# A nanobody against a Zn-ribbon OB-fold protein

The target is a Zn-ribbon domain-containing OB-fold protein from Nocardiaceae, possibly one domain of a longer chain.

Target sequence: MATVRQPDRRLVGEDWYRQTAAGIELLVSDCNTCGRRWFPPRRACSSCASTDLTRTHTGARGIAYASSKVHVGGAPWPKEYVLSYIDIDGVRVLMHTDSDQALAPDTPVTVALGHIGTDGTTELWSYTAHPVSNDVESPEVTS

Starting nanobody: EVQLVESGGGVVQPGGSLRLSCVASRIDLEYLDMAWYRQTPGNQRDWLATIYRSGRTRYADSVKGRFTVSRDNAKNTVYLQMNSLRPEDTALYYCRDMWRDYWGQGTLVTVSS

Backbone model:
């Protein structure tokens, strides 16, 4: 019996995150002078110009700030997909979102590795937002 | 618009402790990332500590190990516990909403023998 072949995958933006048991944690720069935090990491604070920055990681949980369904995609992206700004531990990050519809503001999410597009036969994977699931039967009761 | 009110400042001897409070109104604290700053005359405000809505915290090196930030969402309040106080901690202390540029009025801490 031949082993089932997995599709080729390529990680996108992998210098900017790490995988953990809790999910994907983003690499950030913490300004030790003004307390701001930046993603992607950078060498100087965009708020106060200090170079006294420490590289750290966020947690893997966030909150949707804004979300949109994109209807006009071009390769390597799907024809339709959801992008969201996610607030995570002091940074606001635009990411692909595992949802058929735009998220409502304040929707809790986890950040995890997810499929964002396909380049030829190669799947593209990166950090993506995943809404925290509730029992699907509940939403219709609340109208 | 968020309103923030600091309290708990006062006069304390070196080595003493104080707990500052920051009460938020017009928004639930659970939606806010909050930070503490301090200011001496003629200087810019110095960042001290941040507490994110996740409960994760960060501290400036000058206060790490002596100050603890915490939150009580039920009381809509963020706290700064200050231990092992030194004369150089004398300042006006502010809390701030990190995403919106809202500041409180400040509460004065004086550390003097």
């Amino acid at each position: 019996m031949a082993t089932v072949r997995q599709p080729d995958r390529r990680l996108v933006g992998e210098d900017w995150y790490r995988q953990t048991a809790a999910g994907i944690e983003l690499l950030v720069s913490d300004c030790n002078t003004c307390g701001r935090r930046w993603f992607p990491p950078r060498r100087a604070c965009s708020s106060c110009a200090s170079t006294d920055l420490t590289r750290t990681h966020t947690g893997a949980r966030g909150i949707a700030y804004a979300s949109s369904k994109v209807h006009v995609g071009g390769a390597p992206w799907p024809k339709e997909y959801v992008l969201s700004y996610i607030d995570i531990d002091g940074v606001r990050v635009l990411m692909h979102t595992d949802s058929d519809q735009a998220l409502a503001p304040d929707t809790p999410v986890t950040v995890a590795l997810g499929h964002i597009g396909t380049d030829g036969t190669t799947e593209l994977w990166s950090y993506t937002a995943h809404p925290v699931s509730n029992d699907v039967e509940s939403p219709e009761v609340t109208s | 618009e968020v309103q923030l009110v600091e309290s708990g400042g006062g006069v304390v001897q070196p080595g003493g402790s104080l707990r500052l409070s920051c009460v938020a109104s017009r928004i639930d604290l659970e939606y806010l990332d909050m930070a503490w700053y301090r200011q001496t005359p003629g200087n810019q405000r110095d960042w001290l500590a941040t507490i994110y809505r996740s409960g994760r915290t960060r501290y400036a090196d000058s206060v790490k190990g002596r100050f603890t930030v915490s939150r009580d969402n039920a009381k809509n309040t963020v706290y700064l516990q200050m231990n092992s106080l030194r004369p150089e901690d004398t300042a006006l202390y502010y809390c701030r909403d990190m995403w919106r540029d809202y500041w409180g009025q400040g509460t004065l801490v004086t550390v003097s023998s």

The site on the target spans Asp30 to Arg37, Gly59 to Ile63, Asp87, Asp89 to Arg92, and Asp106, mixing strands with loops. Numbering runs sequentially along each chain, not by an antibody scheme. All structures and effects here come from computed predictions, not measurements. Every change is made in the nanobody, and each variant is compared with the current lead, the best design so far.

## CDR2 and the target's Asp89 loop

Would a variant with Arg53Lys and Arg96Thr bind better or worse than the starting design? Neither; predicted binding is about the same. In CDR2, Lys53 keeps arginine's salt bridge to target Asp87 and adds packing on Ile63. In CDR3, Thr96 removes a positive charge near target Arg36 and makes no steady contact. The starting design stays the lead.

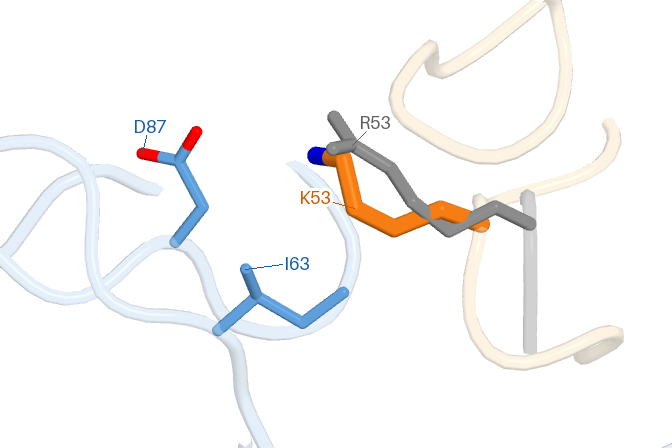
Arg53Lys beside target Ile63 and Asp87, with the old side chain gray, the new one orange and target residues blue. Each close-up shows one of several predicted models, with close polar atoms joined by dashes; the description keeps to bonds found in a majority of the models.

Do Tyr52Trp and Ser54Lys make the binder stick better? No, predicted binding is far worse, with no reliable pose. In the lead, Tyr52 rests on target Arg37, Asp89 and Gly90, and Ser54 hydrogen-bonds to Asp89. Both replacements are larger and may crowd this stretch of CDR2.

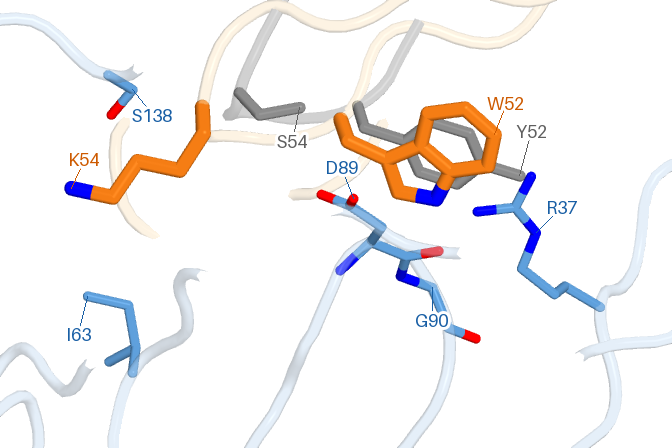
Tyr52Trp and Ser54Lys with target Arg37, Ile63, Asp89 and Gly90.

How is binding affected by Glu30Arg and Ser54Val? Positively, in the prediction. Position 30 in CDR1 has no steady contact either way, while Val54 gives up the hydrogen bond and just grazes target Ile63 and Asp89. Some neighbouring contacts form and others lapse. Valine may suit the greasy Ile63, but the contacts do not clearly explain the gain. Both changes enter the current lead.

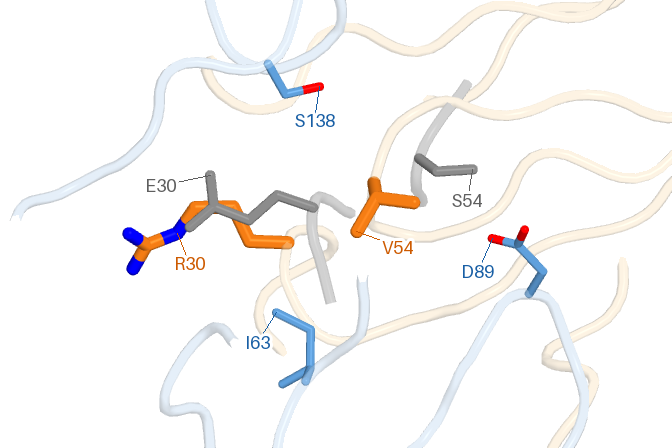
Ser54Val and Glu30Arg, shown with target Ile63 and Asp89.

Do Thr50Met, Tyr52Arg, Arg53Tyr and Arg58Lys damage the interface? Yes, modelled binding suffers severely, and no dependable pose emerges. In the lead, Tyr52 packs on target Asp89 and Gly90 and hydrogen-bonds to the Asp89 backbone. Binder Arg53 and Arg58 form salt bridges with target Asp87 and Asp30, respectively. So much of CDR2 changes at once that blame cannot be assigned.

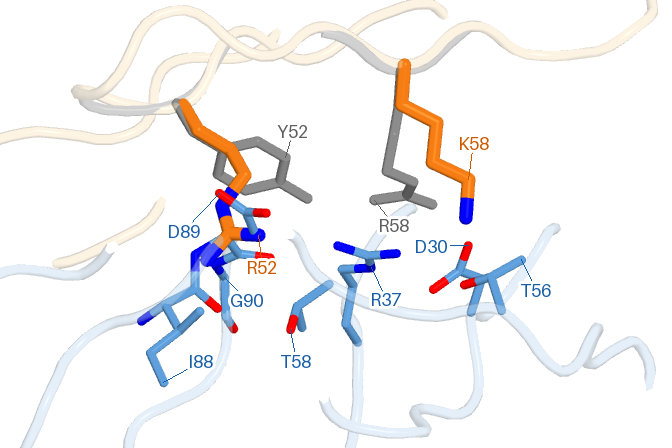
Tyr52Arg and Arg58Lys overlaid on the earlier pose, with target Asp30, Arg37, Asp89 and Gly90.

Is binding lost with Tyr31Thr, Tyr52Met, Gly55Leu and Arg56Thr? Yes, predicted binding falls steeply, leaving the pose uncertain. The variant removes the Tyr31 ring from target Asp106, the Tyr52 ring from Asp89 and Gly90, and the Arg56 salt bridge to Asp89. Gly55 has no steady contact, though replacing a flexible glycine could strain the loop.

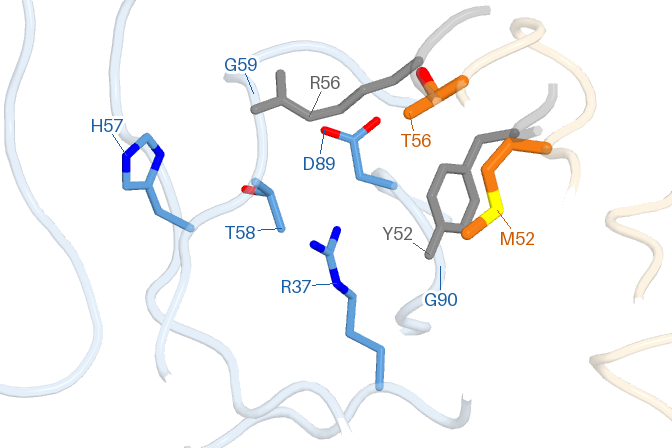
Tyr52Met and Arg56Thr with target Arg37, Gly59, Asp89 and Gly90.

Would Tyr52Ala with Arg96Lys bind better or worse than the current lead? Much worse, by prediction, and the binder cannot be placed with confidence. Lysine keeps the positive charge at position 96, whereas alanine strips away the ring lying on target Asp89 and Gly90. The missing ring is the likelier cause.

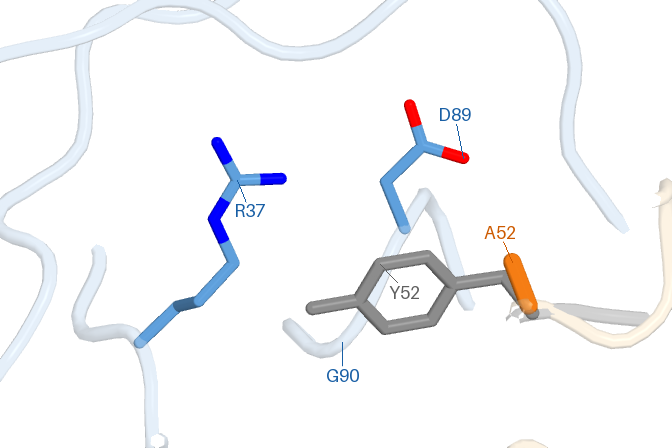
Tyr52Ala overlaid on the earlier pose, with target Arg37, Asp89 and Gly90.

Do Thr50Leu and Tyr52Arg improve the binder's hold? No, the predicted hold is far weaker, with no trustworthy pose. Thr50 only brushes target Gly35, and leucine may be too bulky there. Arg52 could in principle pair with target Asp89, but it lacks tyrosine's ring and brings positive charge toward target Arg37.

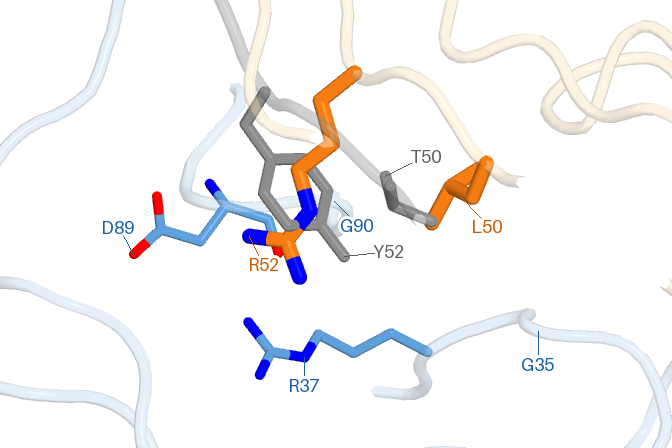
Tyr52Arg and Thr50Leu with target Gly35, Arg37, Asp89 and Gly90.

How does binding respond to Tyr31Phe, Tyr52Ser, Gly55Ser and Arg56Gln? Negatively, according to the model. The binder shifts, and positions 31 and 52 lose their contacts. Gln56 moves away from target Asp89 to Arg61 and Gly62, while binder Arg53 gains a salt bridge to target Asp106. Framework residues Tyr37 and Trp47 release the target's Cys34 and Gly35 segment. The new contacts apparently fail to repay these losses.

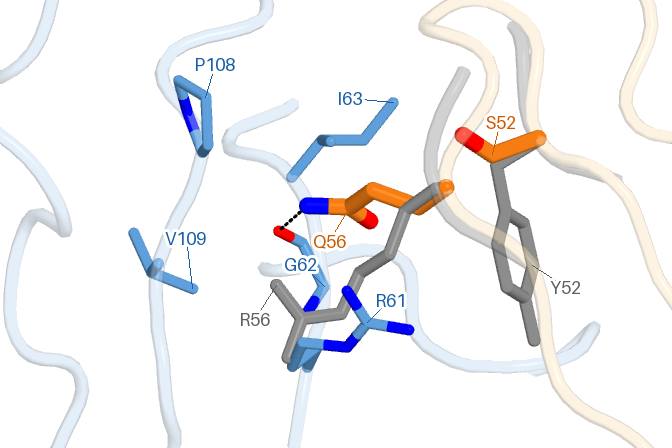
Arg56Gln and Tyr52Ser, with the old binder overlaid on the new pose near target Arg61, Gly62 and Ile63.

Do Tyr31Phe and Arg56Asn harm the interface? No, binding is predicted to benefit. Phe31 still packs on target Asp106, so the hydroxyl seems dispensable. Asn56 trades the salt bridge to target Asp89 for a hydrogen bond and keeps the packing. It also removes a positive charge near target Arg37, which may ease repulsion. Both changes join the current lead.

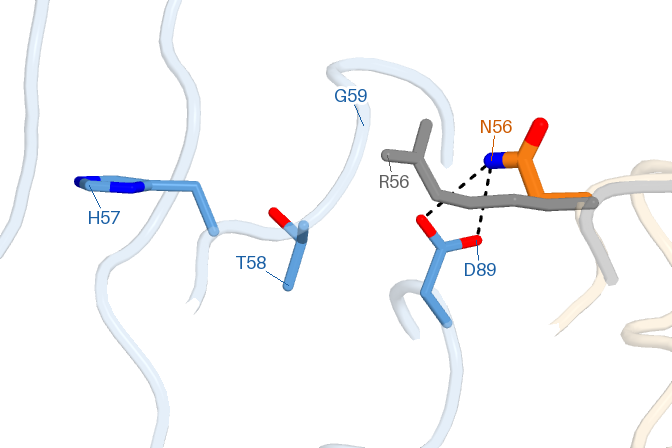
Arg56Asn with target Thr58, Gly59 and Asp89.

## Around target Gly90 and Asp30

Is binding lost with Asp33His and Val54Lys? Yes, the computed decline is large, and no convincing pose remains. In the lead, CDR1's Asp33 lightly touches target Gly90, while Val54 now packs on target Arg61 and Ile63. Lysine would put a long, positive side chain beside Arg61, and histidine may crowd Gly90. Either could be responsible.

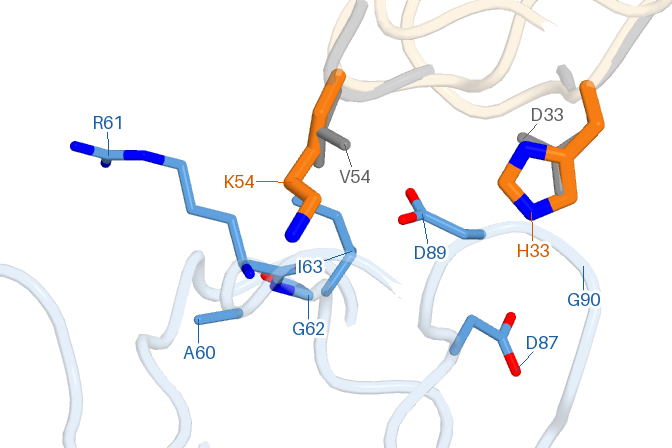
Val54Lys and Asp33His overlaid on the earlier pose, with target Arg61, Ile63 and Gly90.

Would Arg58Asn with Arg96Trp bind better or worse? Far worse, the model predicts. Arg58 forms a salt bridge with target Asp30, hydrogen-bonds to the Gly35 backbone and packs on Arg37 despite their like charges. The shorter Asn58 manages only a hydrogen bond to Asp30. Trp96 packs on target Arg36, but the pose shifts and binder Met98 loses its packing and backbone hydrogen bond there.

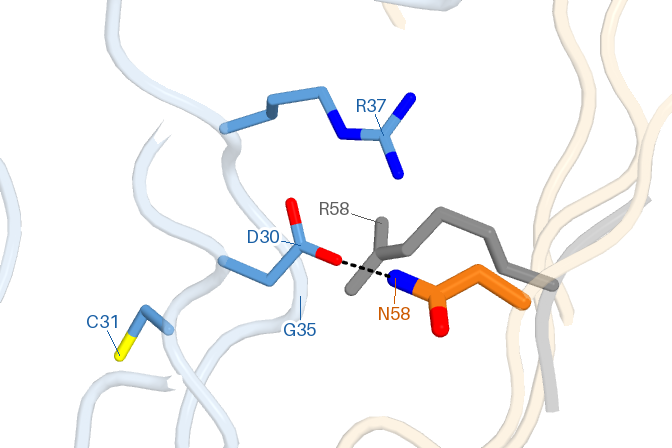
Arg58Asn with target Asp30, Cys31, Gly35 and Arg37.

Do Phe31Ile, Arg58Asp, Arg96Lys and Trp99Thr tighten binding? No, predicted binding is much poorer, with no settled pose. Asp58 would face target Asp30 with the same charge. Threonine is also too small to replace CDR3's Trp99, which spreads across target Asp87, Gly90, Val91 and Arg92, and position 31 loses its ring. Several of these losses may add up.

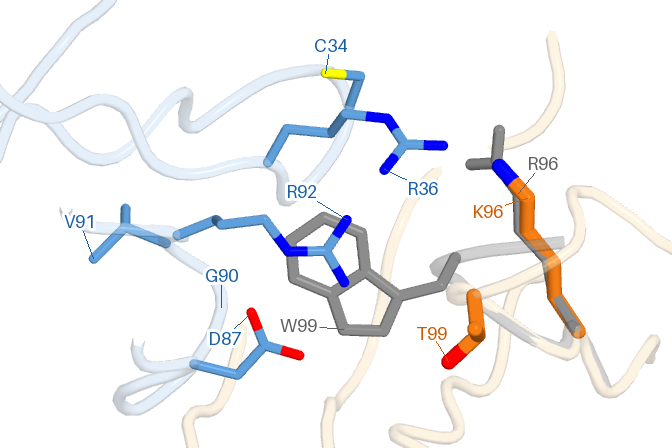
Trp99Thr and Arg96Lys overlaid on the earlier pose, with target Arg36, Asp87, Gly90, Val91 and Arg92.

What do Asp33Asn and Arg58Asp do to binding? They weaken it sharply in the prediction, which again offers no reliable pose. Asp33Asn preserves size at a light contact with target Gly90, although it removes a charge. Turning the Arg58 attraction to target Asp30 into repulsion is the more plausible cause.

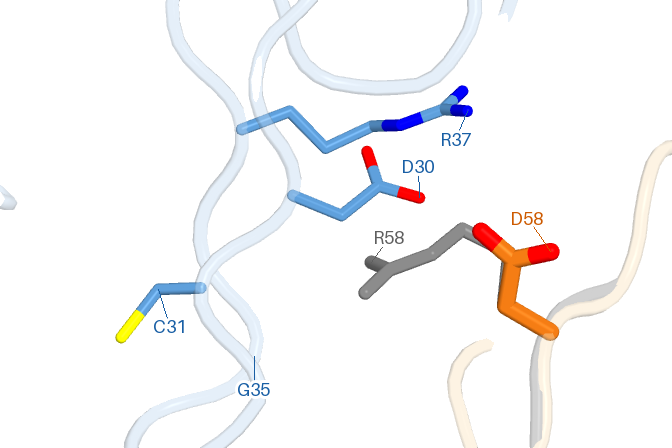
Arg58Asp overlaid on the earlier pose, with target Asp30, Cys31, Gly35 and Arg37.

## CDR1, CDR2 and target Ile63

Do Arg30Glu, Arg53Ala, Thr57Ile and Arg100Asp damage the interface? No, predicted binding improves. Ala53 gives up the salt bridge to target Asp87 and only skims Ile63, while the other changed positions make no steady contact. Meanwhile, binder Phe31 gains packing on target Ile63, and Asp33 hydrogen-bonds to the target's Gly90 backbone. A small residue at 53 may let CDR1 settle closer, and less positive charge may suit the site's arginines. All four changes pass into the current lead, restoring the original Glu30.

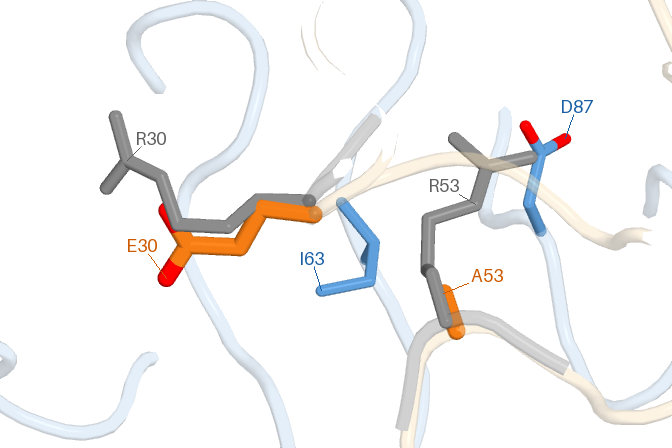
Arg53Ala and Arg30Glu, shown with target Ile63 and Asp87.

Is binding lost with Tyr52Trp and Ala53Met? Yes, modelled binding drops a long way. Trp52 retains packing on target Asp89 and Gly90 and adds Arg37, while Met53 packs on Ile63 and Asp87. Binder Arg58 gains a hydrogen bond to target Asn32 but loses the one to Gly35. Phe31 leaves target Ile63, and Asp33 loses its hydrogen bond to Gly90. The extra bulk seems to displace neighbouring contacts.

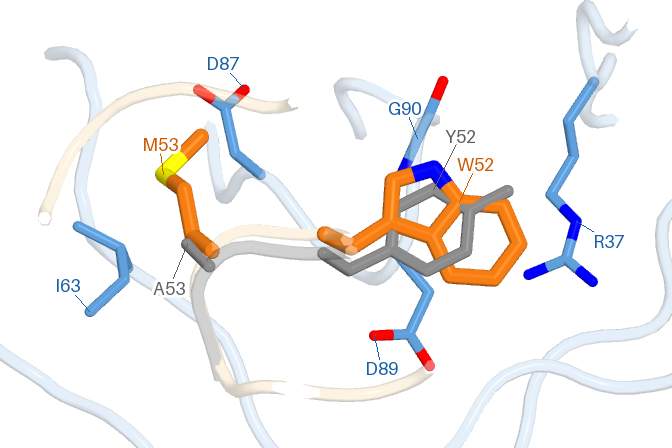
Tyr52Trp and Ala53Met with target Arg37, Ile63, Asp87, Asp89 and Gly90.

Would Phe31Tyr, Asp33Thr, Tyr52Asp and Arg96Lys bind better or worse than the current lead? Far worse in the model, which cannot place the binder reliably. Asp52 would replace a ring with a negative charge beside target Asp89, and Thr33 removes the aspartate that bonds to target Gly90. These look more disruptive than the conservative changes at 31 and 96.

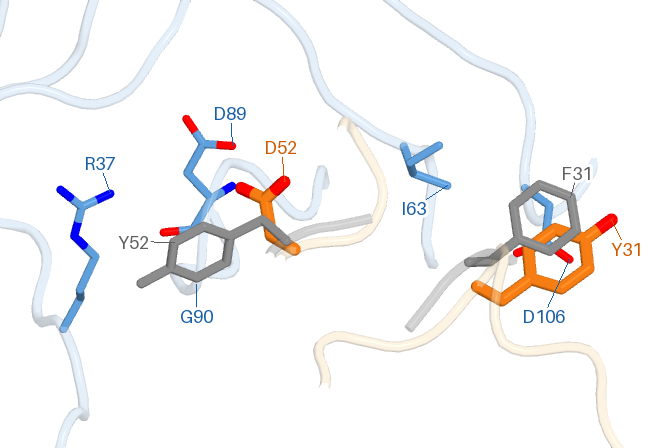
Phe31Tyr and Tyr52Asp overlaid on the earlier pose, with target Ile63, Asp89, Gly90 and Asp106.

Do Phe31Tyr and Asn56Ser make the binder stick better? No, predicted binding stays roughly where it is. Tyr31 packs on target Ile63 and Asp106 just as phenylalanine does. Ser56 keeps a hydrogen bond to target Asp89 without the packing, and binder Asp33 loses its bond to target Gly90 at little apparent cost. Neither change is kept.

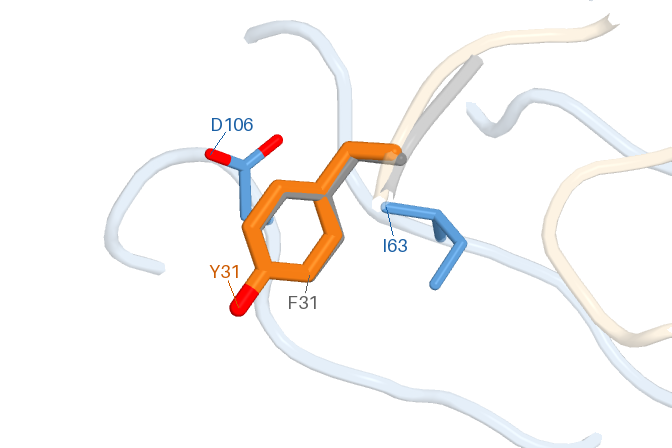
Phe31Tyr with target Ile63 and Asp106.

## The whole interface

The best design differs from the start by Tyr31Phe, Arg53Ala, Ser54Val, Arg56Asn, Thr57Ile and Arg100Asp. It is predicted to bind far better, with a confidently modelled interface.

Final sequence: EVQLVESGGGVVQPGGSLRLSCVASRIDLEFLDMAWYRQTPGNQRDWLATIYAVGNIRYADSVKGRFTVSRDNAKNTVYLQMNSLRPEDTALYYCRDMWDDYWGQGTLVTVSS

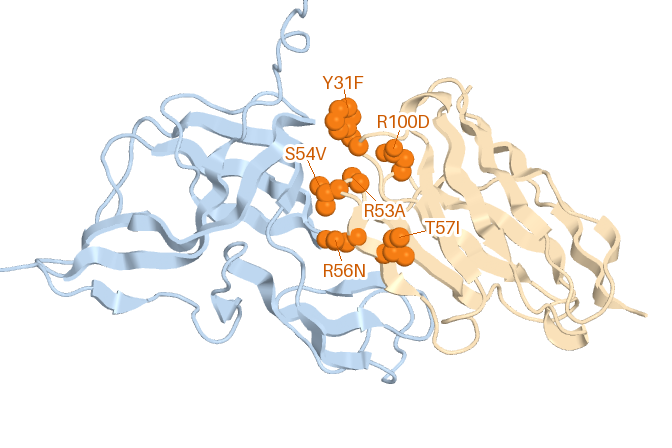
The final complex, with the target pale blue, the binder pale orange and side chains that differ from the start as orange spheres.

The predictions favor a binder that keeps Tyr52 against target Asp89 and Gly90, and Arg58 reaching target Asp30 and the Cys31 and Gly35 backbone. Every variant replacing either fares worse, though always with other changes present. In CDR3, Trp99 supplies a broad ring over target Asp87 and Gly90 to Arg92, while Met98 and Asp101 engage target Arg36. Framework Tyr37 and Trp47 hold the target's Cys34 and Gly35 segment.

Around these, the models favor phenylalanine or tyrosine at 31 for target Ile63 and Asp106, and aspartate at 33 beside target Gly90. They prefer compact side chains in CDR2: alanine at 53, valine at 54 against target Arg61 to Ile63, and asparagine or serine at 56 to hydrogen-bond with target Asp89. Salt bridges from 53 and 56 appear dispensable. The predictions argue against lysine at 54, acidic residues at 52 or 58, and added bulk at 52 and 53 together, even when it creates new contacts.